# Reviewing a minibinder interface with Haemophilus MafB

An arginine projects from a strand of the target, the Haemophilus protein MafB alternative, and meets aspartates from separate helices of an 85-residue minibinder.

Target sequence: MVGKEISDGHAFSKHVIKQGEFKNVNVSTRENFEKHIEHVINNYTSFKELSNGRSAYWHEASGTVVIRNPKAKDGRTAFQPKDGRKDFDEKLK

Starting binder: GLSLAEQIEEVLDDVYDNNDPPGSFDFFDYLVVDLLENGGDAKDYERGIEFLEWVKENYGSSLTPEQLAVVDRALAALRAALAAQ

In silico complex, binder last:
Amino acid sequence: MVGKEISDGHAFSKHVIKQGEFKNVNVSTRENFEKHIEHVINNYTSFKELSNGRSAYWHEASGTVVIRNPKAKDGRTAFQPKDGRKDFDEKLK
Amino acid sequence: GLSLAEQIEEVLDDVYDNNDPPGSFDFFDYLVVDLLENGGDAKDYERGIEFLEWVKENYGSSLTPEQLAVVDRALAALRAALAAQ
């Protein structure tokens, strides 16, 4: 599952623990991060297909981006961009 | 040992932690790491190269020689991949 792959990978230690993201949704454990990622994938506000088989999900209420790369061992990433939807719309390719 | 993707991710994390980079930093950090691990198209490589050049220009003076070498190796890898397109 994408949520488990991402939460077991680098994104938890980097974004949740080190950078202190996702406090607004009370994510502090890998289990809650996995659940949040699956919630975003199932309830996204916007979706983009990216190059090289990647895809991206934007969840407005939590300010979360989930990027899925089925080629990636860790599923890829999830984070809360500083400029929110603007970064998703303008910078994510 | 660490792969080049893991090494550049550590350098970019250090830049992020010790500076207050623009909001777009996370998108380009992700892009560079993903490109080195999983590939991309020409536009992806161009954007990744531009980002790493920008990192050197804006934060290069705060990086150790070893960290700068990692950035240069990542640039070389992305440039080689772009040239192969």

That arginine is the target's Arg54, and its partners are binder Asp34 and Asp44. Nearby, binder Phe27 on helix 2 rests against a hydrophobic patch, while helix 1 and the following loop face target Lys14, Lys18 and Lys82.

None of these binders has been made or assayed, so every structure and binding effect is a prediction. Each mutant carries replacements in the incumbent, the best binder up to that point.

## Helix 3 and the acidic contacts

Changing aspartate 44 to serine gives a predicted loss. From helix 3, the aspartate forms a salt bridge with target Arg54 and a hydrogen bond with target Ser51, whereas the mutant cannot be placed reliably on the target. Serine probably lacks the charge and reach to stand in.

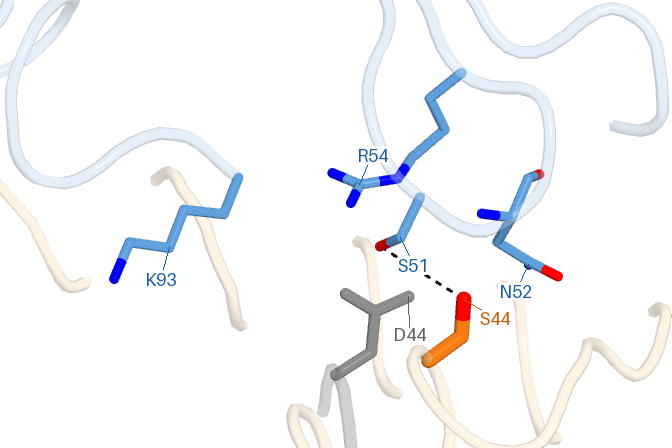
Aspartate 44 to serine, with the old side chain in gray, the new one in orange, and target Ser51, Asn52, Arg54 and Lys93 in blue. Here and below, any dashes link polar atoms that lie close in one sampled model; the text counts only contacts that most of the models share.

With arginine 47 to asparagine, computed binding goes down. This helix 3 position still touches target Lys93, now without a like charge, but contacts shift elsewhere. Binder Asp26 pairs with target Lys14 as binder Glu9 lets go, and binder Phe27 parts from target Pro81. The rearrangement may cost more than the relieved repulsion returns.

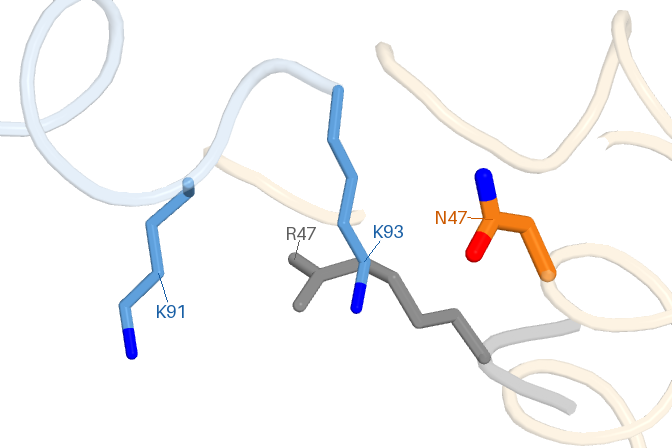
Arginine 47 to asparagine, beside target Lys91 and Lys93.

The combination of aspartate 17 to threonine, aspartate 34 to tryptophan and aspartate 44 to tryptophan is strongly disfavored by the calculation. It removes the acids that pair with target Lys18, Arg54 and Arg76, and no dependable binding mode emerges. Bulky rings plausibly suit this polar region poorly, though no single replacement can be blamed.

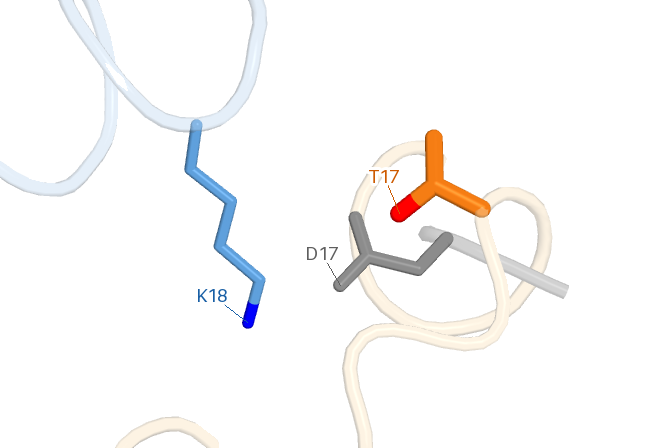
Aspartate 17 to threonine near target Lys18, with the mutant laid onto the incumbent's pose.

Together, aspartate 17 to serine, aspartate 26 to glycine and glycine 39 to leucine bring a large predicted loss. In the incumbent, these residues respectively pair with target Lys18, lie against target Phe79 and make a backbone hydrogen bond to target Asn52. The mutant's placement is uncertain. Lost charge, a loosened helix 2 or a strained loop could each contribute.

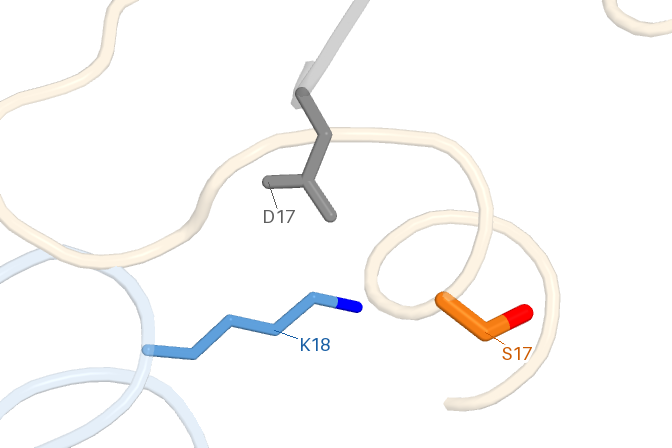
Aspartate 17 to serine near target Lys18, overlaid on the incumbent's pose.

Lysine 43 to glutamate is predicted to boost binding, and this mutant becomes the incumbent. Neither side chain holds a steady target contact from this helix 3 position, and binder Tyr30 even loses its hydrogen bond to target Arg54. The contacts do not explain the gain, but a more negative binder may better complement a site rich in lysine and arginine.

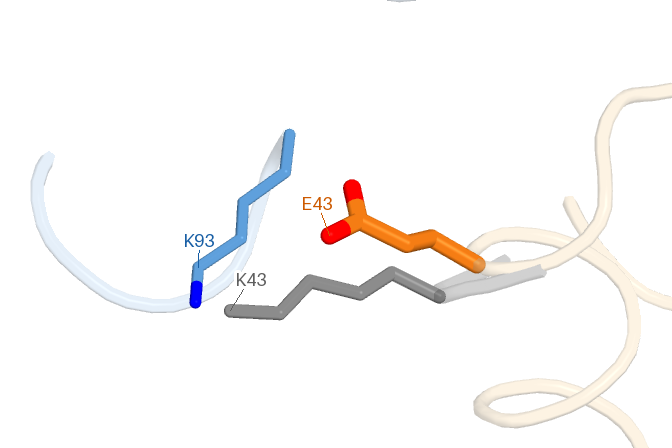
Lysine 43 to glutamate, shown with target Lys93.

## Along helix 2

Computed binding falls sharply on changing asparagine 38 to glutamate. At the end of helix 2, the asparagine nestles against target Lys71 and Ala72, while the mutant has no well-defined pose. An acid may be unwelcome here because target Asp74 and binder Glu37 are already close together.

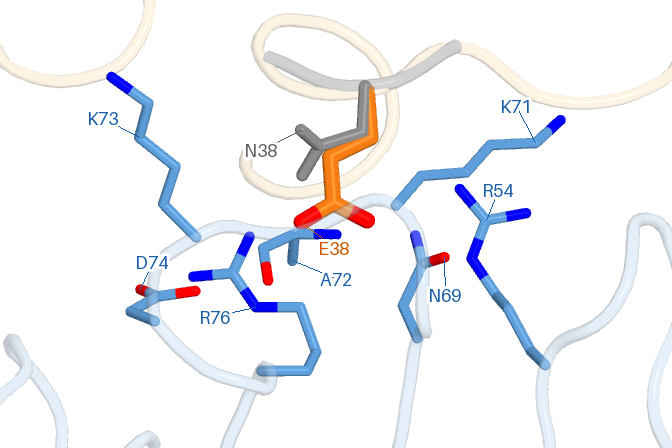
Asparagine 38 to glutamate on the incumbent's pose, near target Asn69, Lys71, Ala72, Asp74 and Arg76.

Valine 32 to alanine is far inferior by the score. Neither residue steadily touches the target, yet target Arg54 loses its salt bridge to binder Asp34 and its hydrogen bond to the backbone of binder Gly39. The valine may support the internal packing that positions helix 2.

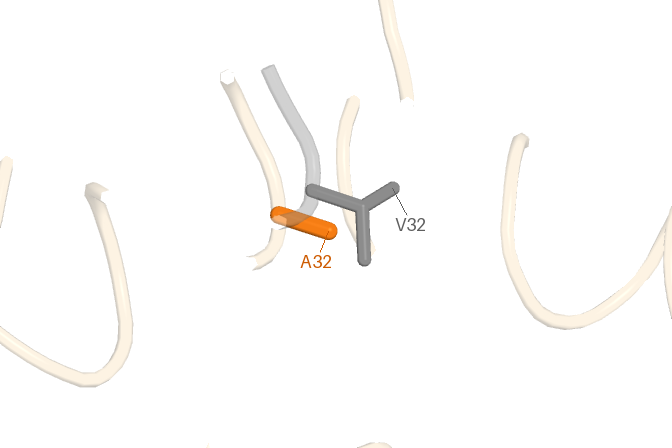
Valine 32 to alanine, with no target residue near enough to draw.

A mutant combining glutamate 9 to lysine, valine 33 to glutamine and asparagine 38 to phenylalanine shows a large predicted loss. In the incumbent, Glu9 only grazes target His10 and Lys14, Val33 grazes target Arg76, and Asn38 lies against target Lys71 and Ala72. No reliable complex is found for the mutant, and the effects of charge reversal and added bulk cannot be separated.

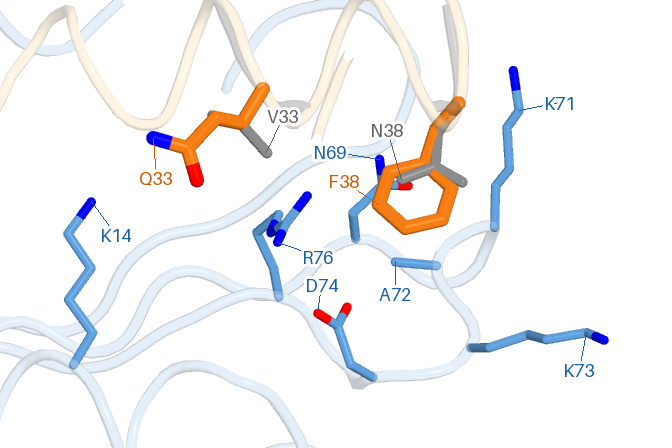
Asparagine 38 to phenylalanine and valine 33 to glutamine on the incumbent's pose, with target residues including Lys14, Lys71, Ala72 and Arg76.

Asparagine 38 to aspartate is predicted to diminish binding greatly. Aspartate has nearly the shape of the amide that fits against target Lys71 and Ala72, yet the pose again becomes uncertain. Extra length is therefore unlikely to be the whole explanation for glutamate, and the position appears to prefer a neutral amide.

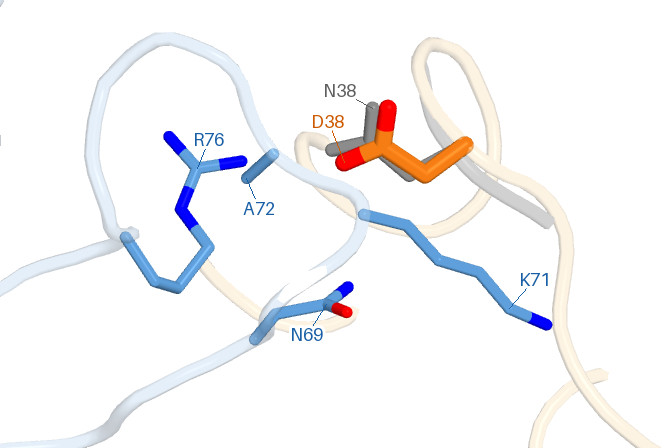
Asparagine 38 to aspartate, overlaid on the incumbent's pose beside target Asn69, Lys71, Ala72 and Arg76.

With aspartate 26 to glutamate, aspartate 29 to glutamate and alanine 80 to glutamate, computed binding goes up, and all three join Glu43 in the incumbent. Binder Glu26 stays against target Phe79 and near the like charge of target Glu21, but adds a hydrogen bond to the backbone of target Lys82. Binder Glu29 keeps the salt bridge to target Lys14, and Glu80 on binder helix 4 has no lasting target contact. Longer reach or extra negative charge could be responsible, since neither is tried alone.

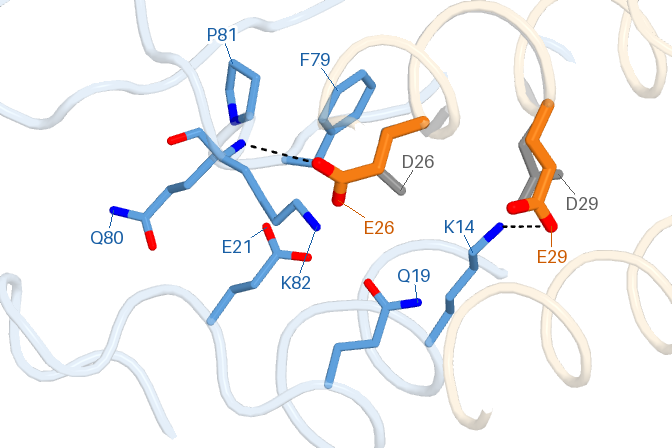
Aspartate 26 to glutamate and aspartate 29 to glutamate, with target residues including Lys14, Glu21, Phe79 and Lys82.

Asparagine 38 to leucine is heavily disfavored by the calculation. The side chain now touches target Lys71 instead of Ala72. Binder Tyr30 leaves target Ile67 for target His10 and His15, and binder Asp44 loses its salt bridge to target Arg54. Neutrality alone seems insufficient, so asparagine's polarity and shape probably matter too.

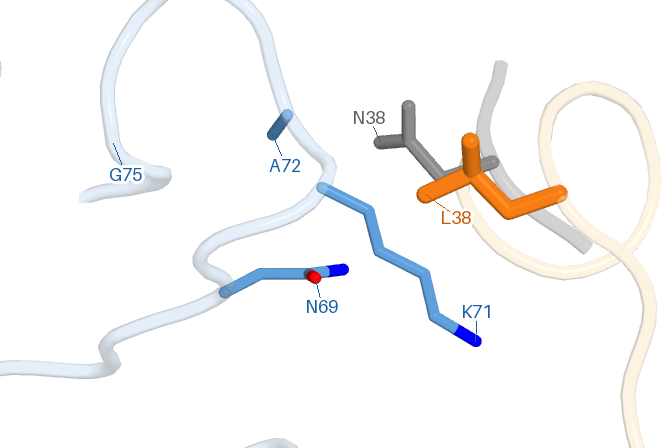
Asparagine 38 to leucine, beside target Asn69, Lys71, Ala72 and Gly75.

## The start of helix 1

Changing glutamate 6 to lysine produces a large predicted loss. Neither residue engages the target steadily, and the only contact change, binder Glu37 moving away from the like charge of target Asp74, does not explain it. Longer-range repulsion from the basic site is a possible cause.

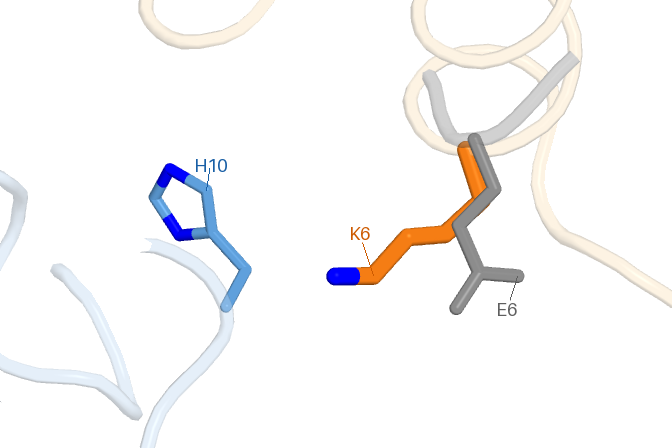
Glutamate 6 to lysine, shown with target His10.

Glutamine 7 to glutamate is superior by the score and is carried into the incumbent. The position has no stable target contact before or after, and the other contacts are unchanged. As at binder positions 6 and 43, the more negative option is preferred, which suggests an electrostatic effect at a distance.

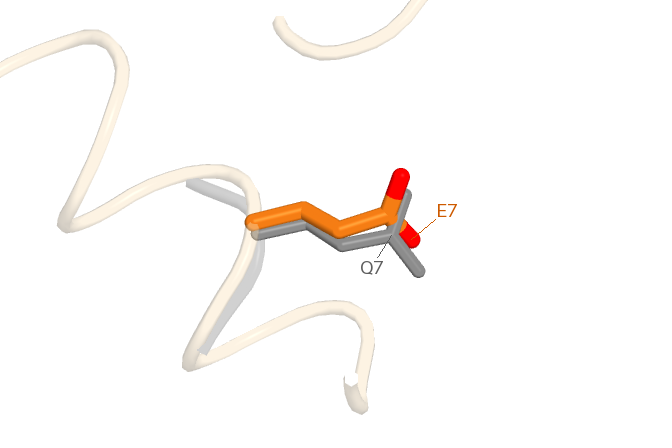
Glutamine 7 to glutamate, with no target residue within drawing range.

## The hydrophobic side chains of helix 2 and the preceding loop

Leucine 35 to methionine leaves computed binding about level, so the incumbent stays. Leucine only brushes target Arg54, and methionine lies more fully against it. However, binder Asp34 loses its salt bridge to that arginine, and binder Gly39 its backbone hydrogen bond to target Asn52. These changes may cancel.

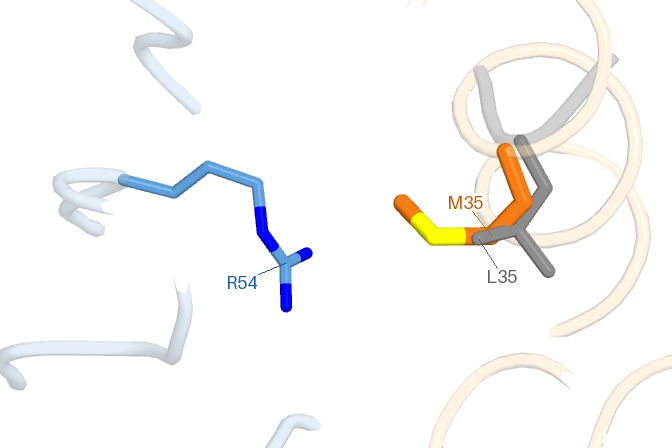
Leucine 35 to methionine, next to target Arg54.

For leucine 35 to valine, computed binding drops steeply. Valine brushes target Arg54 much as leucine does, so that contact offers no explanation. Farther away, binder Gly23 loses its hydrogen bond to target Asp83, while binder Arg47 gains one to the backbone of target Lys91. Short, beta-branched valine may support the helix less well than leucine or methionine.

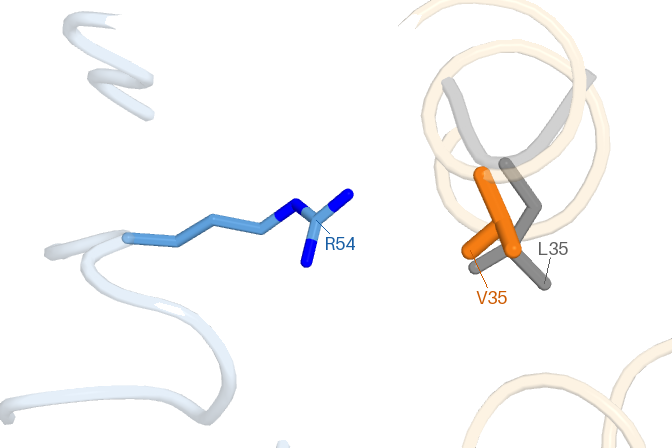
Leucine 35 to valine, next to target Arg54.

Replacing phenylalanine 28 with lysine is predicted to diminish binding severely. The ring leans on target Lys91, whereas the new lysine finds no steady partner, and binder Asn38 and Gly39 lose contact with target Lys71 and Asn52, respectively. The likely cost is trading a packing surface for a positive charge near another lysine.

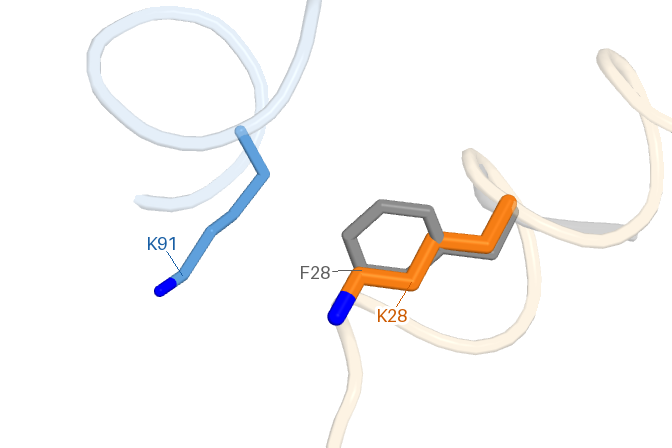
Phenylalanine 28 to lysine, beside target Lys91.

Aspartate 20 to glycine is far inferior by the score. This loop aspartate forms a salt bridge with target Lys82, and without it the binder cannot be positioned with confidence. Glycine removes the charge and may also loosen the loop leading into helix 2.

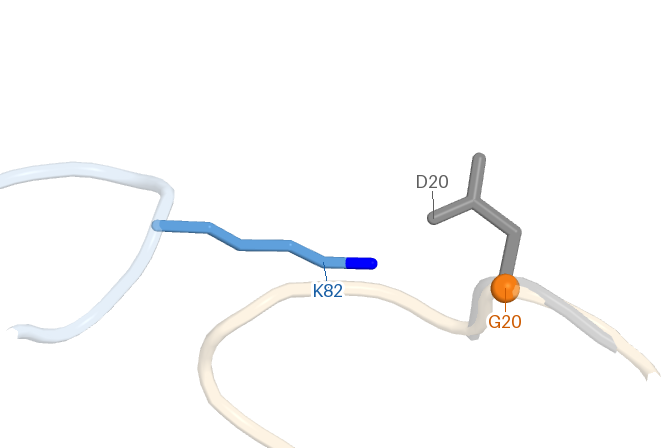
Aspartate 20 to glycine near target Lys82, laid onto the incumbent's pose.

Combining aspartate 13 to glutamate, proline 22 to tryptophan and tyrosine 30 to tryptophan gives a large predicted loss. In the incumbent, Asp13 pairs with target Lys14, Pro22 skims target Lys82 and Asp83, and Tyr30 sits against target Ile67, Arg76 and Leu92. The mutant has no trustworthy pose. Crowding or lost loop rigidity is plausible, but the individual effects are unresolved.

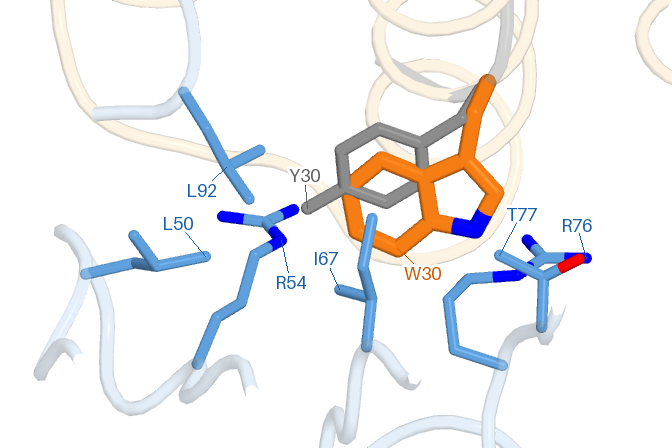
Tyrosine 30 to tryptophan on the incumbent's pose, among target Leu50, Arg54, Ile67, Arg76, Thr77 and Leu92.

## The interface as a whole

The best design is the last incumbent, which is far superior to the start by the score and has a confidently predicted interface. It carries glutamine 7, aspartate 26, aspartate 29, lysine 43 and alanine 80 each changed to glutamate.

Final binder: GLSLAEEIEEVLDDVYDNNDPPGSFEFFEYLVVDLLENGGDAEDYERGIEFLEWVKENYGSSLTPEQLAVVDRALAALREALAAQ

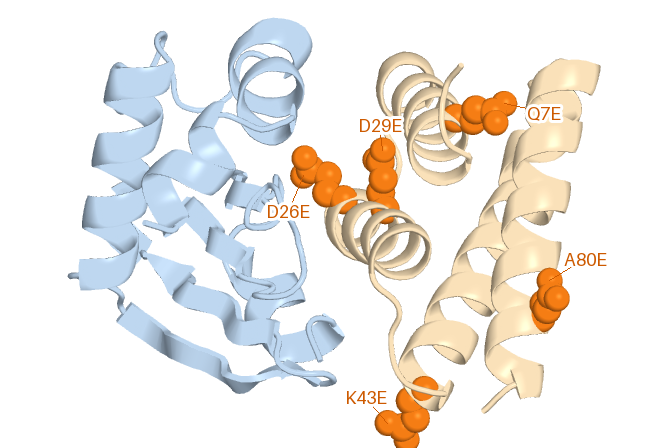
The final complex, with the target in pale blue, the binder in pale orange and the side chains that differ from the start as orange spheres.

The predictions favor an aromatic center surrounded by acids. Binder Phe27 covers target Val65, Phe79, Pro81, Phe88 and Leu92, with binder Tyr30 alongside, although neither is varied alone. Binder Phe28 supplies a nonpolar face for target Lys91. Around them, carboxylates at binder positions 9, 13 and 29 meet target Lys14, binder Asp20 meets target Lys82, and binder Asp34 and Asp44 hold target Arg54, with Asp34 also reaching target Arg76. Binder Glu26 lies on target Phe79, but its hydrogen bond to target Lys82 does not persist in the final model.

The calculation also favors asparagine at binder position 38, valine over alanine at 32, and leucine or methionine at 35. Glutamate is preferred at several positions outside direct contact, though acid is not welcome everywhere. The changes to avoid, by these predictions, are an acid or leucine at 38, lysine at 6 or 28, loss of the carboxylate at 20 or 44, and smaller hydrophobic side chains at 32 or 35.